Designing a minibinder against a Christensenella transcriptional regulator

The target was a transcriptional regulator from Christensenella.

Target sequence: MQTKYKIDRDTRTLILKYIRKYDEYRKWYECERDRILYPSPKQADGMPGSGKLSDPTLSSAERLEFLEKEHKSRVIRAIDQARHMIGTDIDQTLEQEETLRRCIWLSCLNAREYPFEAFDGLIFVSRRQFYRYKNQFMNDIKYLLGL

Starting binder sequence: MKKYEIPTKELKKKLESLNAEEQVKEAEEVLEKSIKVKSERNFYKVMGTLRTILYKLIDEGNEEAEKARNFKVEKIDEWEASQ

Folding the sequences together gives this model.
Amino acid sequence: MQTKYKIDRDTRTLILKYIRKYDEYRKWYECERDRILYPSPKQADGMPGSGKLSDPTLSSAERLEFLEKEHKSRVIRAIDQARHMIGTDIDQTLEQEETLRRCIWLSCLNAREYPFEAFDGLIFVSRRQFYRYKNQFMNDIKYLLGL
Amino acid sequence: MKKYEIPTKELKKKLESLNAEEQVKEAEEVLEKSIKVKSERNFYKVMGTLRTILYKLIDEGNEEAEKARNFKVEKIDEWEASQ
């Protein structure tokens, strides 16, 4: 029996760690992007020149380019792109796809609380399909990050 | 006005009929065309369809499929920037 999307244990652990940090990284990213796009006139304790993203010789476009290259930004982007690909090779409605994405996401955050059986009646895939899509999702993140 | 889309059922059938070298070439050609897709849902269905073939070939040690996977990552970034 061929297991097409097998991921070694250490890589799987790292991917799950990134998924658990995604909300933290997303919050960081949105804050940094907002500071670049909507700068305040000199913040109360904000002398220019703090950190690379705060370099006063950089334009907003240059700062956004550096932001996109940050490790946390690459992780966020890989996870977002992989989420869009969950279950895309089967014929389902948009609502069904979004529900499956949420269920896969929850299962990655906490597999003990969210096994397939926790979603009975919410998703229209078999148990085997569910874990195939979960593994596909983690494989997509692996390759998007170059792991 | 009619939006450009890539029909993924037909793409999957075509890919299944091709050998590994042809599958990589077809994937690269589809990736070039994918930038014209307007629908996010269709775009990511195309990416997922290509992923299934490319992951299989990469697992078999196909270096050209690894290059095509990298090209797919570049096309995703390009497509999102054009939206």

All structures and effects on binding described here were computed rather than measured.

The first design made three replacements in the binder's third helix: Y44R, M47I and K56I. Y44 had rested against target H84 and M47 against target M85, while K56 had no lasting partner. Put simply, the trio was predicted to make the binder stick far less tightly. No reliable bound structure emerged. Disturbing the packing on H84 and M85 was a plausible cause, though no single replacement could be blamed. The starting sequence remained the baseline.

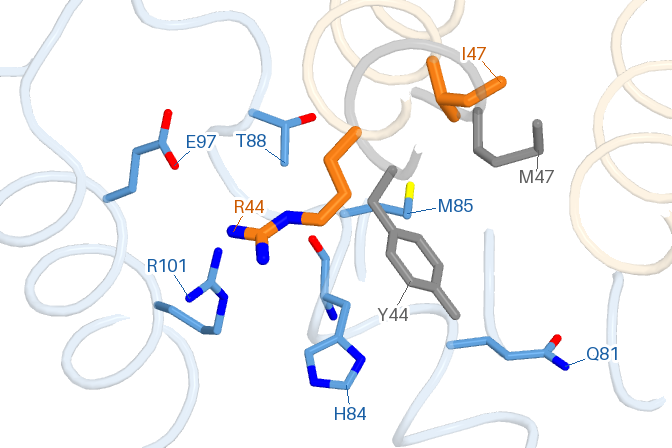
Y44R and M47I near target H84, M85 and T88, with old side chains in gray, new ones in orange and target residues in blue. Here and below, any dashes link polar atoms that lie close in one sampled model; the discussion ignores those that don't recur across predictions.

Next came R51M, in the same helix. The arginine had formed a salt bridge with target D140 and a hydrogen bond to the backbone of target M85. Judged against the baseline, R51M greatly diminished predicted binding, and the binder's placement became uncertain. Methionine has neither a charge nor a hydrogen bond donor on its side chain, so those polar links probably mattered.

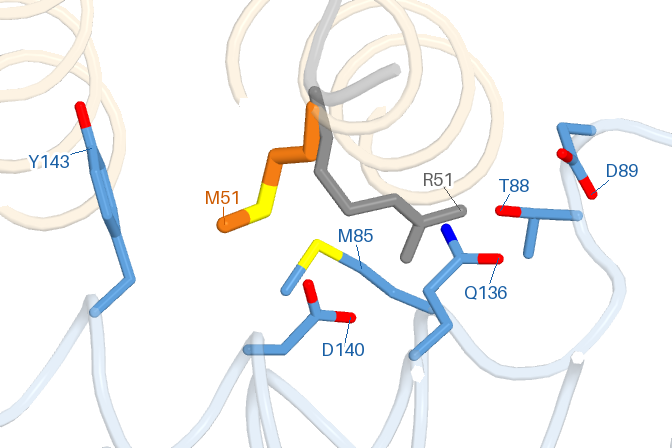
R51M with target M85, Q136 and D140.

R41Y replaced another third-helix arginine, which lay against target L94 and paired with target E97. The variant was expected to bind more weakly than the baseline. Its contacts could not be modelled reliably, but a likely cost was the salt bridge, which a neutral tyrosine cannot make.

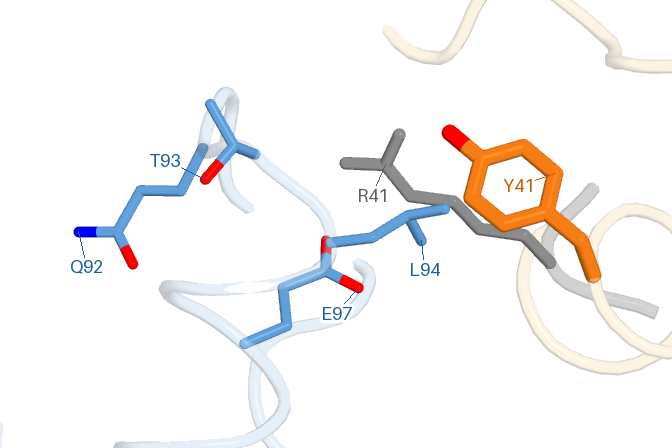
R41Y beside target L94 and E97.

Another design combined T52K and I58E in the third helix with R69F in the fourth. T52 had grazed target D89, I58 had no regular contact, and R69 had leaned on target Y143. In short, the set loosened the predicted grip. With no trustworthy complex to inspect, the cause stayed unresolved.

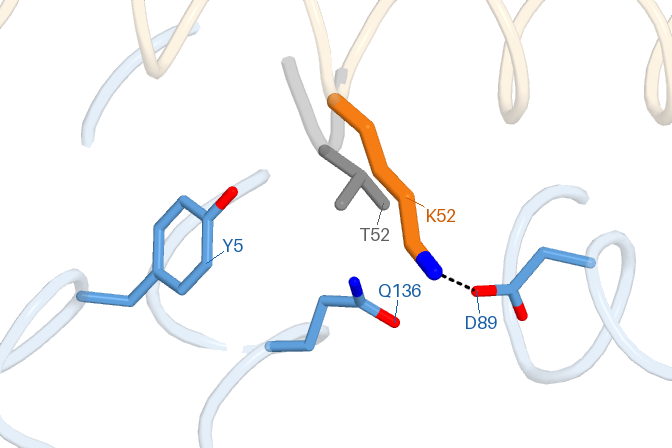
T52K with target Y5, D89 and Q136.

Y44M changed only the binder tyrosine that sat against target H84. Compared with the baseline, it reduced computed binding and left no well-defined bound arrangement. A flexible methionine, lacking tyrosine's polar group, may have suited this spot poorly, but there were no contacts to confirm that.

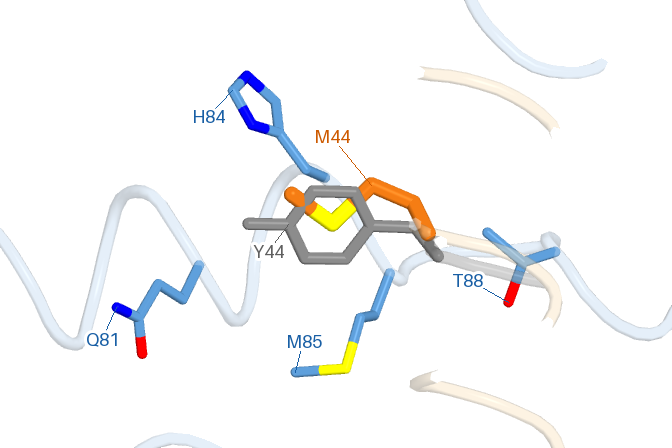
Y44M near target Q81, H84, M85 and T88.

I76A shortened a fourth-helix side chain that packed against target Q81. This variant's predicted binding was on par with the baseline, and it was not kept. Alanine only brushed Q81. Elsewhere, binder D59 and R69 gained hydrogen bonds to target Y143, while some contacts disappeared, including binder R51's bond to target M85. The gains and losses may have balanced.

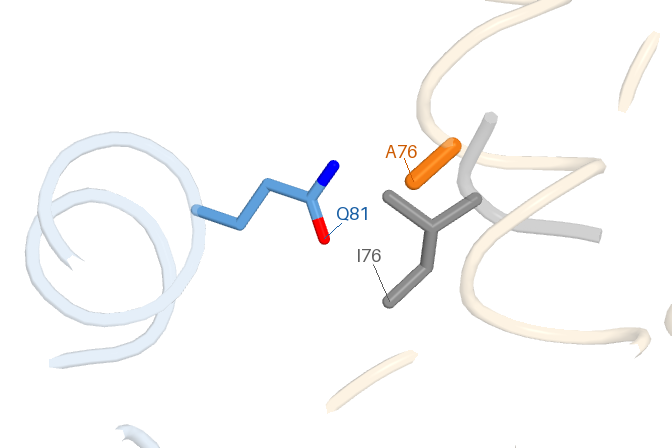
I76A beside target Q81.

One position along, D77Q replaced an aspartate that scarcely reached target Q81. Put simply, it made the modelled binder stick more tightly. The glutamine formed a hydrogen bond to the backbone of target L144, and binder R51 settled against target M85, although binder E40 lost its hold on target H84 and binder Y55 its packing on target Y143. Glutamine's longer reach and ability to donate a hydrogen bond probably helped. This design became the baseline.

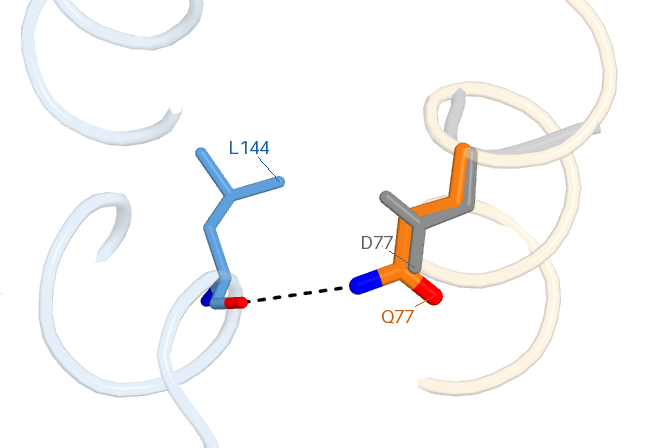
D77Q and target L144, with the old binder superimposed on the new pose.

E40K reversed the charge of a third-helix residue that now only skimmed target H84. Relative to the baseline, it improved predicted binding. The lysine lay against H84, perhaps because its longer hydrocarbon stem could cover more of the histidine ring. E40K was carried forward with D77Q.

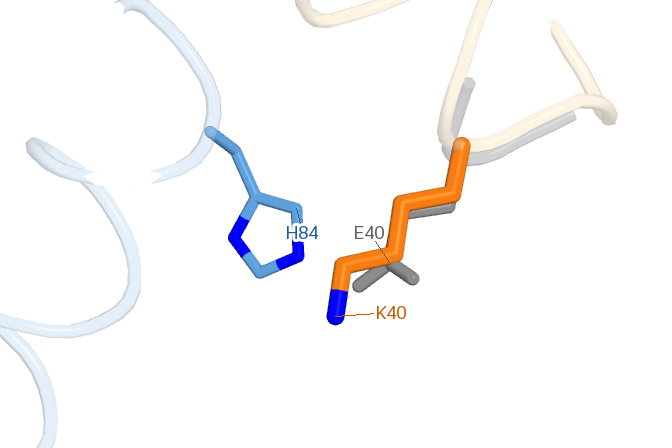
E40K next to target H84.

R69W replaced the fourth-helix arginine that, in this baseline, both touched and hydrogen-bonded to target Y143. The variant was predicted to show weaker binding and was dropped. Tryptophan packed against target Y143 and L144 without the hydrogen bond, and binder Y55 came away from target Y5 and N139. Accommodating the bulky ring may have disturbed the neighbouring fit.

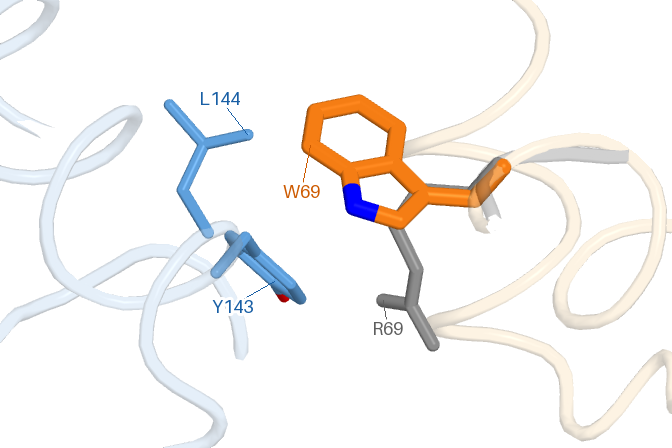
R69W with target Y143 and L144, the old binder overlaid on the new pose.

K72R, also in the fourth helix, exchanged a lysine that had only glancing contact with target M85. In plain terms, the binder was now expected to hold on more tightly. The arginine made a salt bridge with target D140, while binder Y44 lost its packing on target Q81. Since the charge was unchanged, the gain probably came from arginine's reach and its flat head, which pairs well with a carboxylate. K72R joined the baseline.

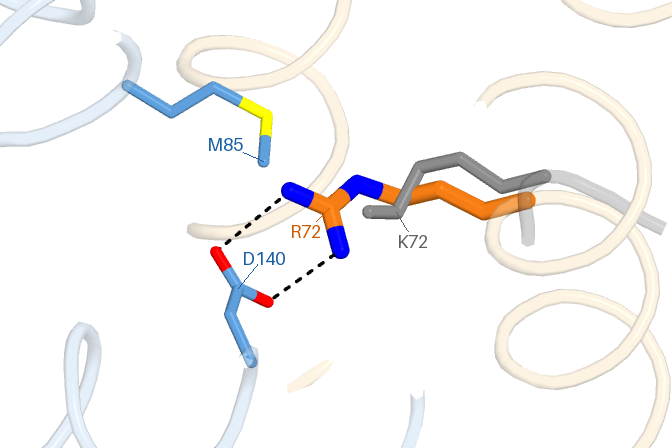
K72R with target M85 and D140.

T49K put lysine at a third-helix position that lightly touched target T88 and D89. Judged against the baseline, it diminished computed binding and was set aside. The lysine merely brushed those residues and target D91. Binder K40 gained a hydrogen bond to target H84, but binder K9 lost its salt bridge with D91 and binder K12 its bond to the D89 backbone. The added charge may have pushed those lysines off the acidic loop.

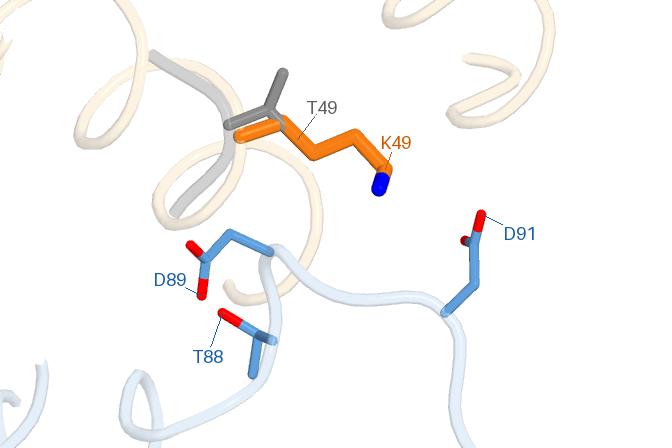
T49K near target T88, D89 and D91.

V73A trimmed a fourth-helix valine nestled against target Y143 and L144. The variant was expected to bind about as well as the baseline. Alanine still reached both residues, suggesting that a small nonpolar group sufficed, though binder Y55 lost a hydrogen bond to target D140. The valine stayed.

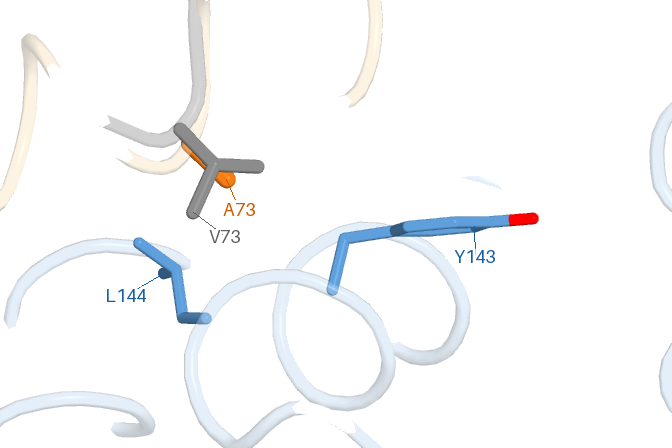
V73A against target Y143 and L144.

The next design combined I35P, Y44N and R69N. I35, in the second helix, had no consistent target contact. Y44 lay against target H84 and M85 and hydrogen-bonded through its backbone to target T88, while R69 engaged target Y143. Put simply, the three together tightened predicted binding. P35 stayed off the target, N44 preserved the tyrosine's contacts, and N69 hardly reached Y143. Binder T52 now packed against target D89, and binder Y55 gained packing on Y143 and a bond to the backbone of target D140. Smaller side chains may have let the third helix settle closer, but the credit could not be divided. All three entered the baseline.

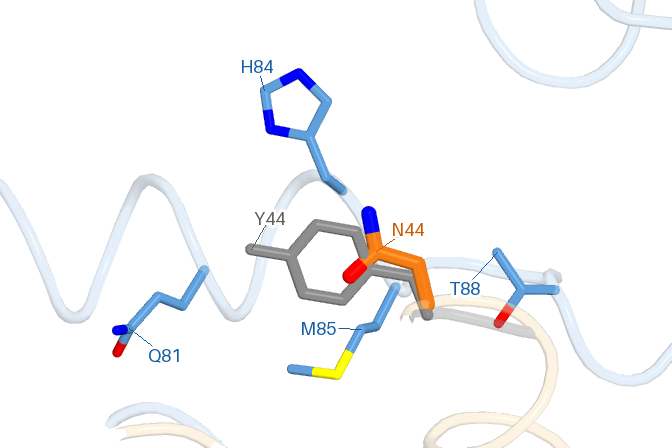
Y44N with target Q81, H84, M85 and T88.

Y55M replaced that third-helix tyrosine, which touched target Q136, N139 and Y143 and hydrogen-bonded to the side chain and backbone of target D140. Against the baseline, it lowered predicted binding and was not retained. Methionine kept only the packing on Q136 and N139. Binder N70 picked up Y143, and binder N44 slipped off target H84. The lost contacts apparently went without adequate compensation.

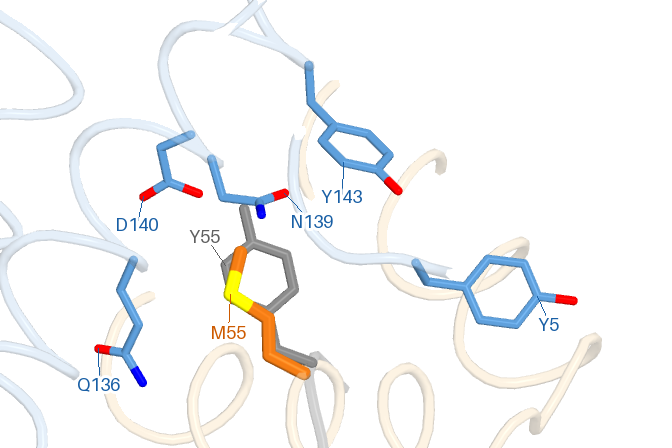
Y55M among target Q136, N139, D140 and Y143.

Y55A cut the same tyrosine down to a methyl group. The variant's computed binding roughly matched the baseline. Alanine touched only target Y5, while binder I58 gained packing on target K4 and binder D59 a hydrogen bond to target T3. These contacts near the start of the target chain may have offset the missing ring. The baseline kept its tyrosine.

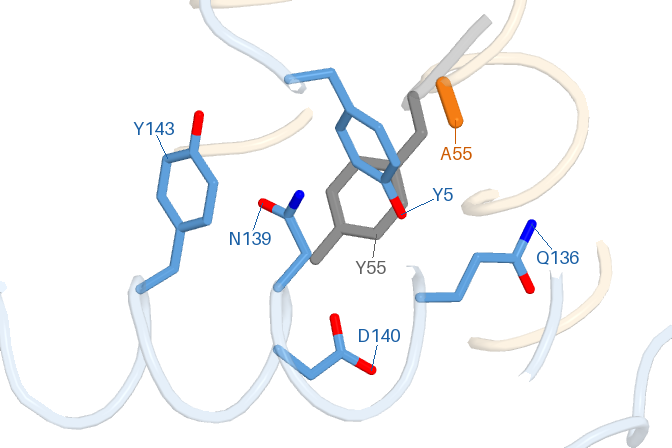
Y55A with target Y5, Q136, N139, D140 and Y143.

K9F replaced the first-helix lysine that formed a salt bridge with target D91. In short, the binder was predicted to stick much as before. Phenylalanine found no stable partner, so the bridge was probably worth little by itself, as is common for charge pairs exposed to water. The replacement was not adopted.

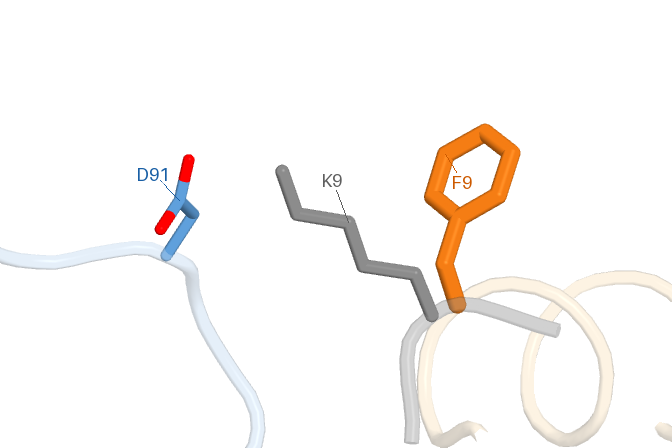
K9F and target D91.

K56Y in the third helix came together with E66D and E80K in the fourth. K56 had no settled contact, E66 hydrogen-bonded to target Y143, and E80 rested on target R77 and Q81. Compared with the baseline, the combination sharply diminished predicted binding and was discarded. The binder sat differently, with its D66 touching target H71 and pairing with target R74, while its Y56 and K80 made no lasting contact. A shorter reach at 66 or repulsion between K80 and target R77 could have contributed, but neither was tested alone.

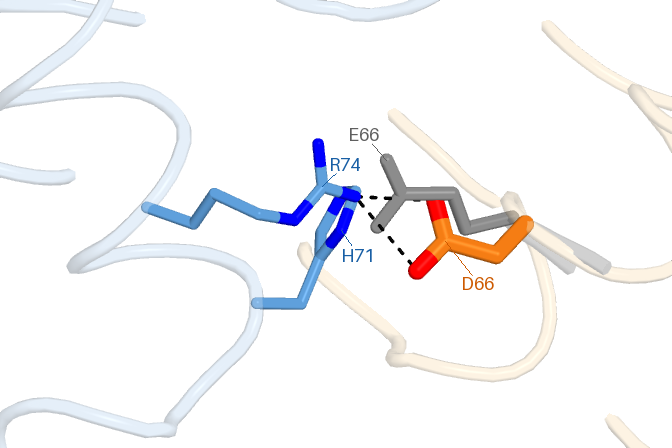
E66D with target H71 and R74, the old binder superimposed on the new pose.

Y55H offered a smaller ring in place of the tyrosine that met target Q136, N139, D140 and Y143. The variant was expected to bind more weakly than the baseline. Histidine hydrogen-bonded to target Y5 and packed against Y5 and Q136, but the links to N139, D140 and Y143 were gone, as was binder E66's bond to Y143. The new contacts seemingly fell short of covering those losses.

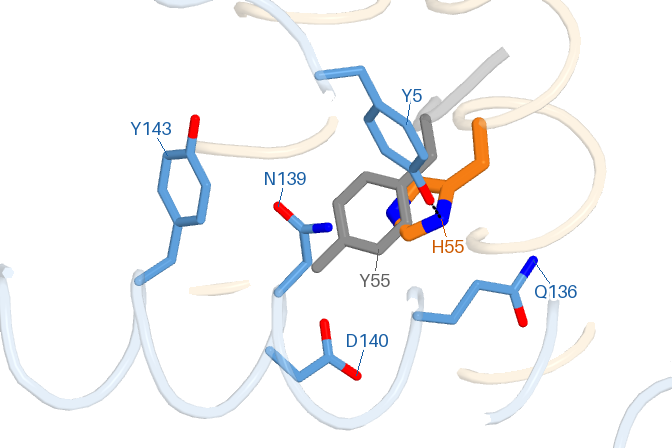
Y55H near target Y5, Q136, D140 and Y143.

The best design overall carried I35P, E40K, Y44N, R69N, K72R and D77Q. It was predicted to bind far better than the starting sequence, with a confidently modelled interface.

Final binder sequence: MKKYEIPTKELKKKLESLNAEEQVKEAEEVLEKSPKVKSKRNFNKVMGTLRTILYKLIDEGNEEAEKANNFRVEKIQEWEASQ

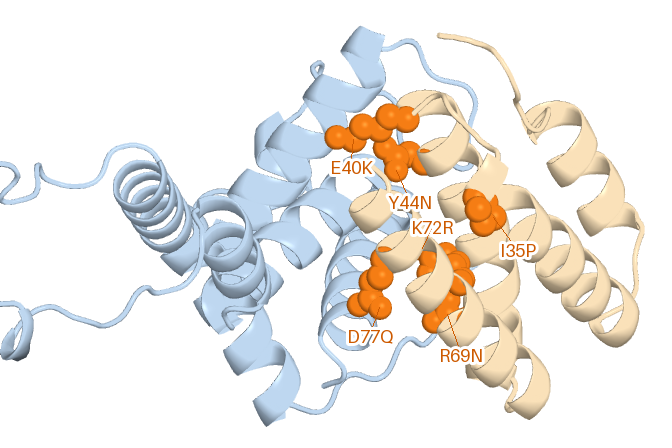
The whole final complex, with the target in pale blue, the binder in pale orange and side chains that differ from the start as orange spheres.

For this target, the predictions favored a binder whose third and fourth helices brought arginines to acidic residues: binder R51 and R72 to target D140, and binder R41 to target E97. Replacing R51 was the costliest single change. They also favored glutamine at binder position 77, reaching the backbone of target L144, and lysine over glutamate at 40.

Around those polar contacts, binder N44 and M47 covered the target's H84 and M85 patch, while binder V73 and I76 supplied nonpolar packing near target L144, though either could shrink to alanine with little predicted effect. Asparagines at 44 and 69 were favored only as part of a group. At binder position 55, tyrosine and alanine fared similarly through different contacts, and the salt bridge from binder K9 appeared dispensable.

The predictions argued against methionine or histidine at binder position 55, methionine at 44, tryptophan at 69, and changing K56, E66 and E80 together in the way tried here. They also argued against adding lysine at 49, beside a target loop that already had lysine partners. Positive charge seemed to help where it could reach a partner without displacing useful contacts.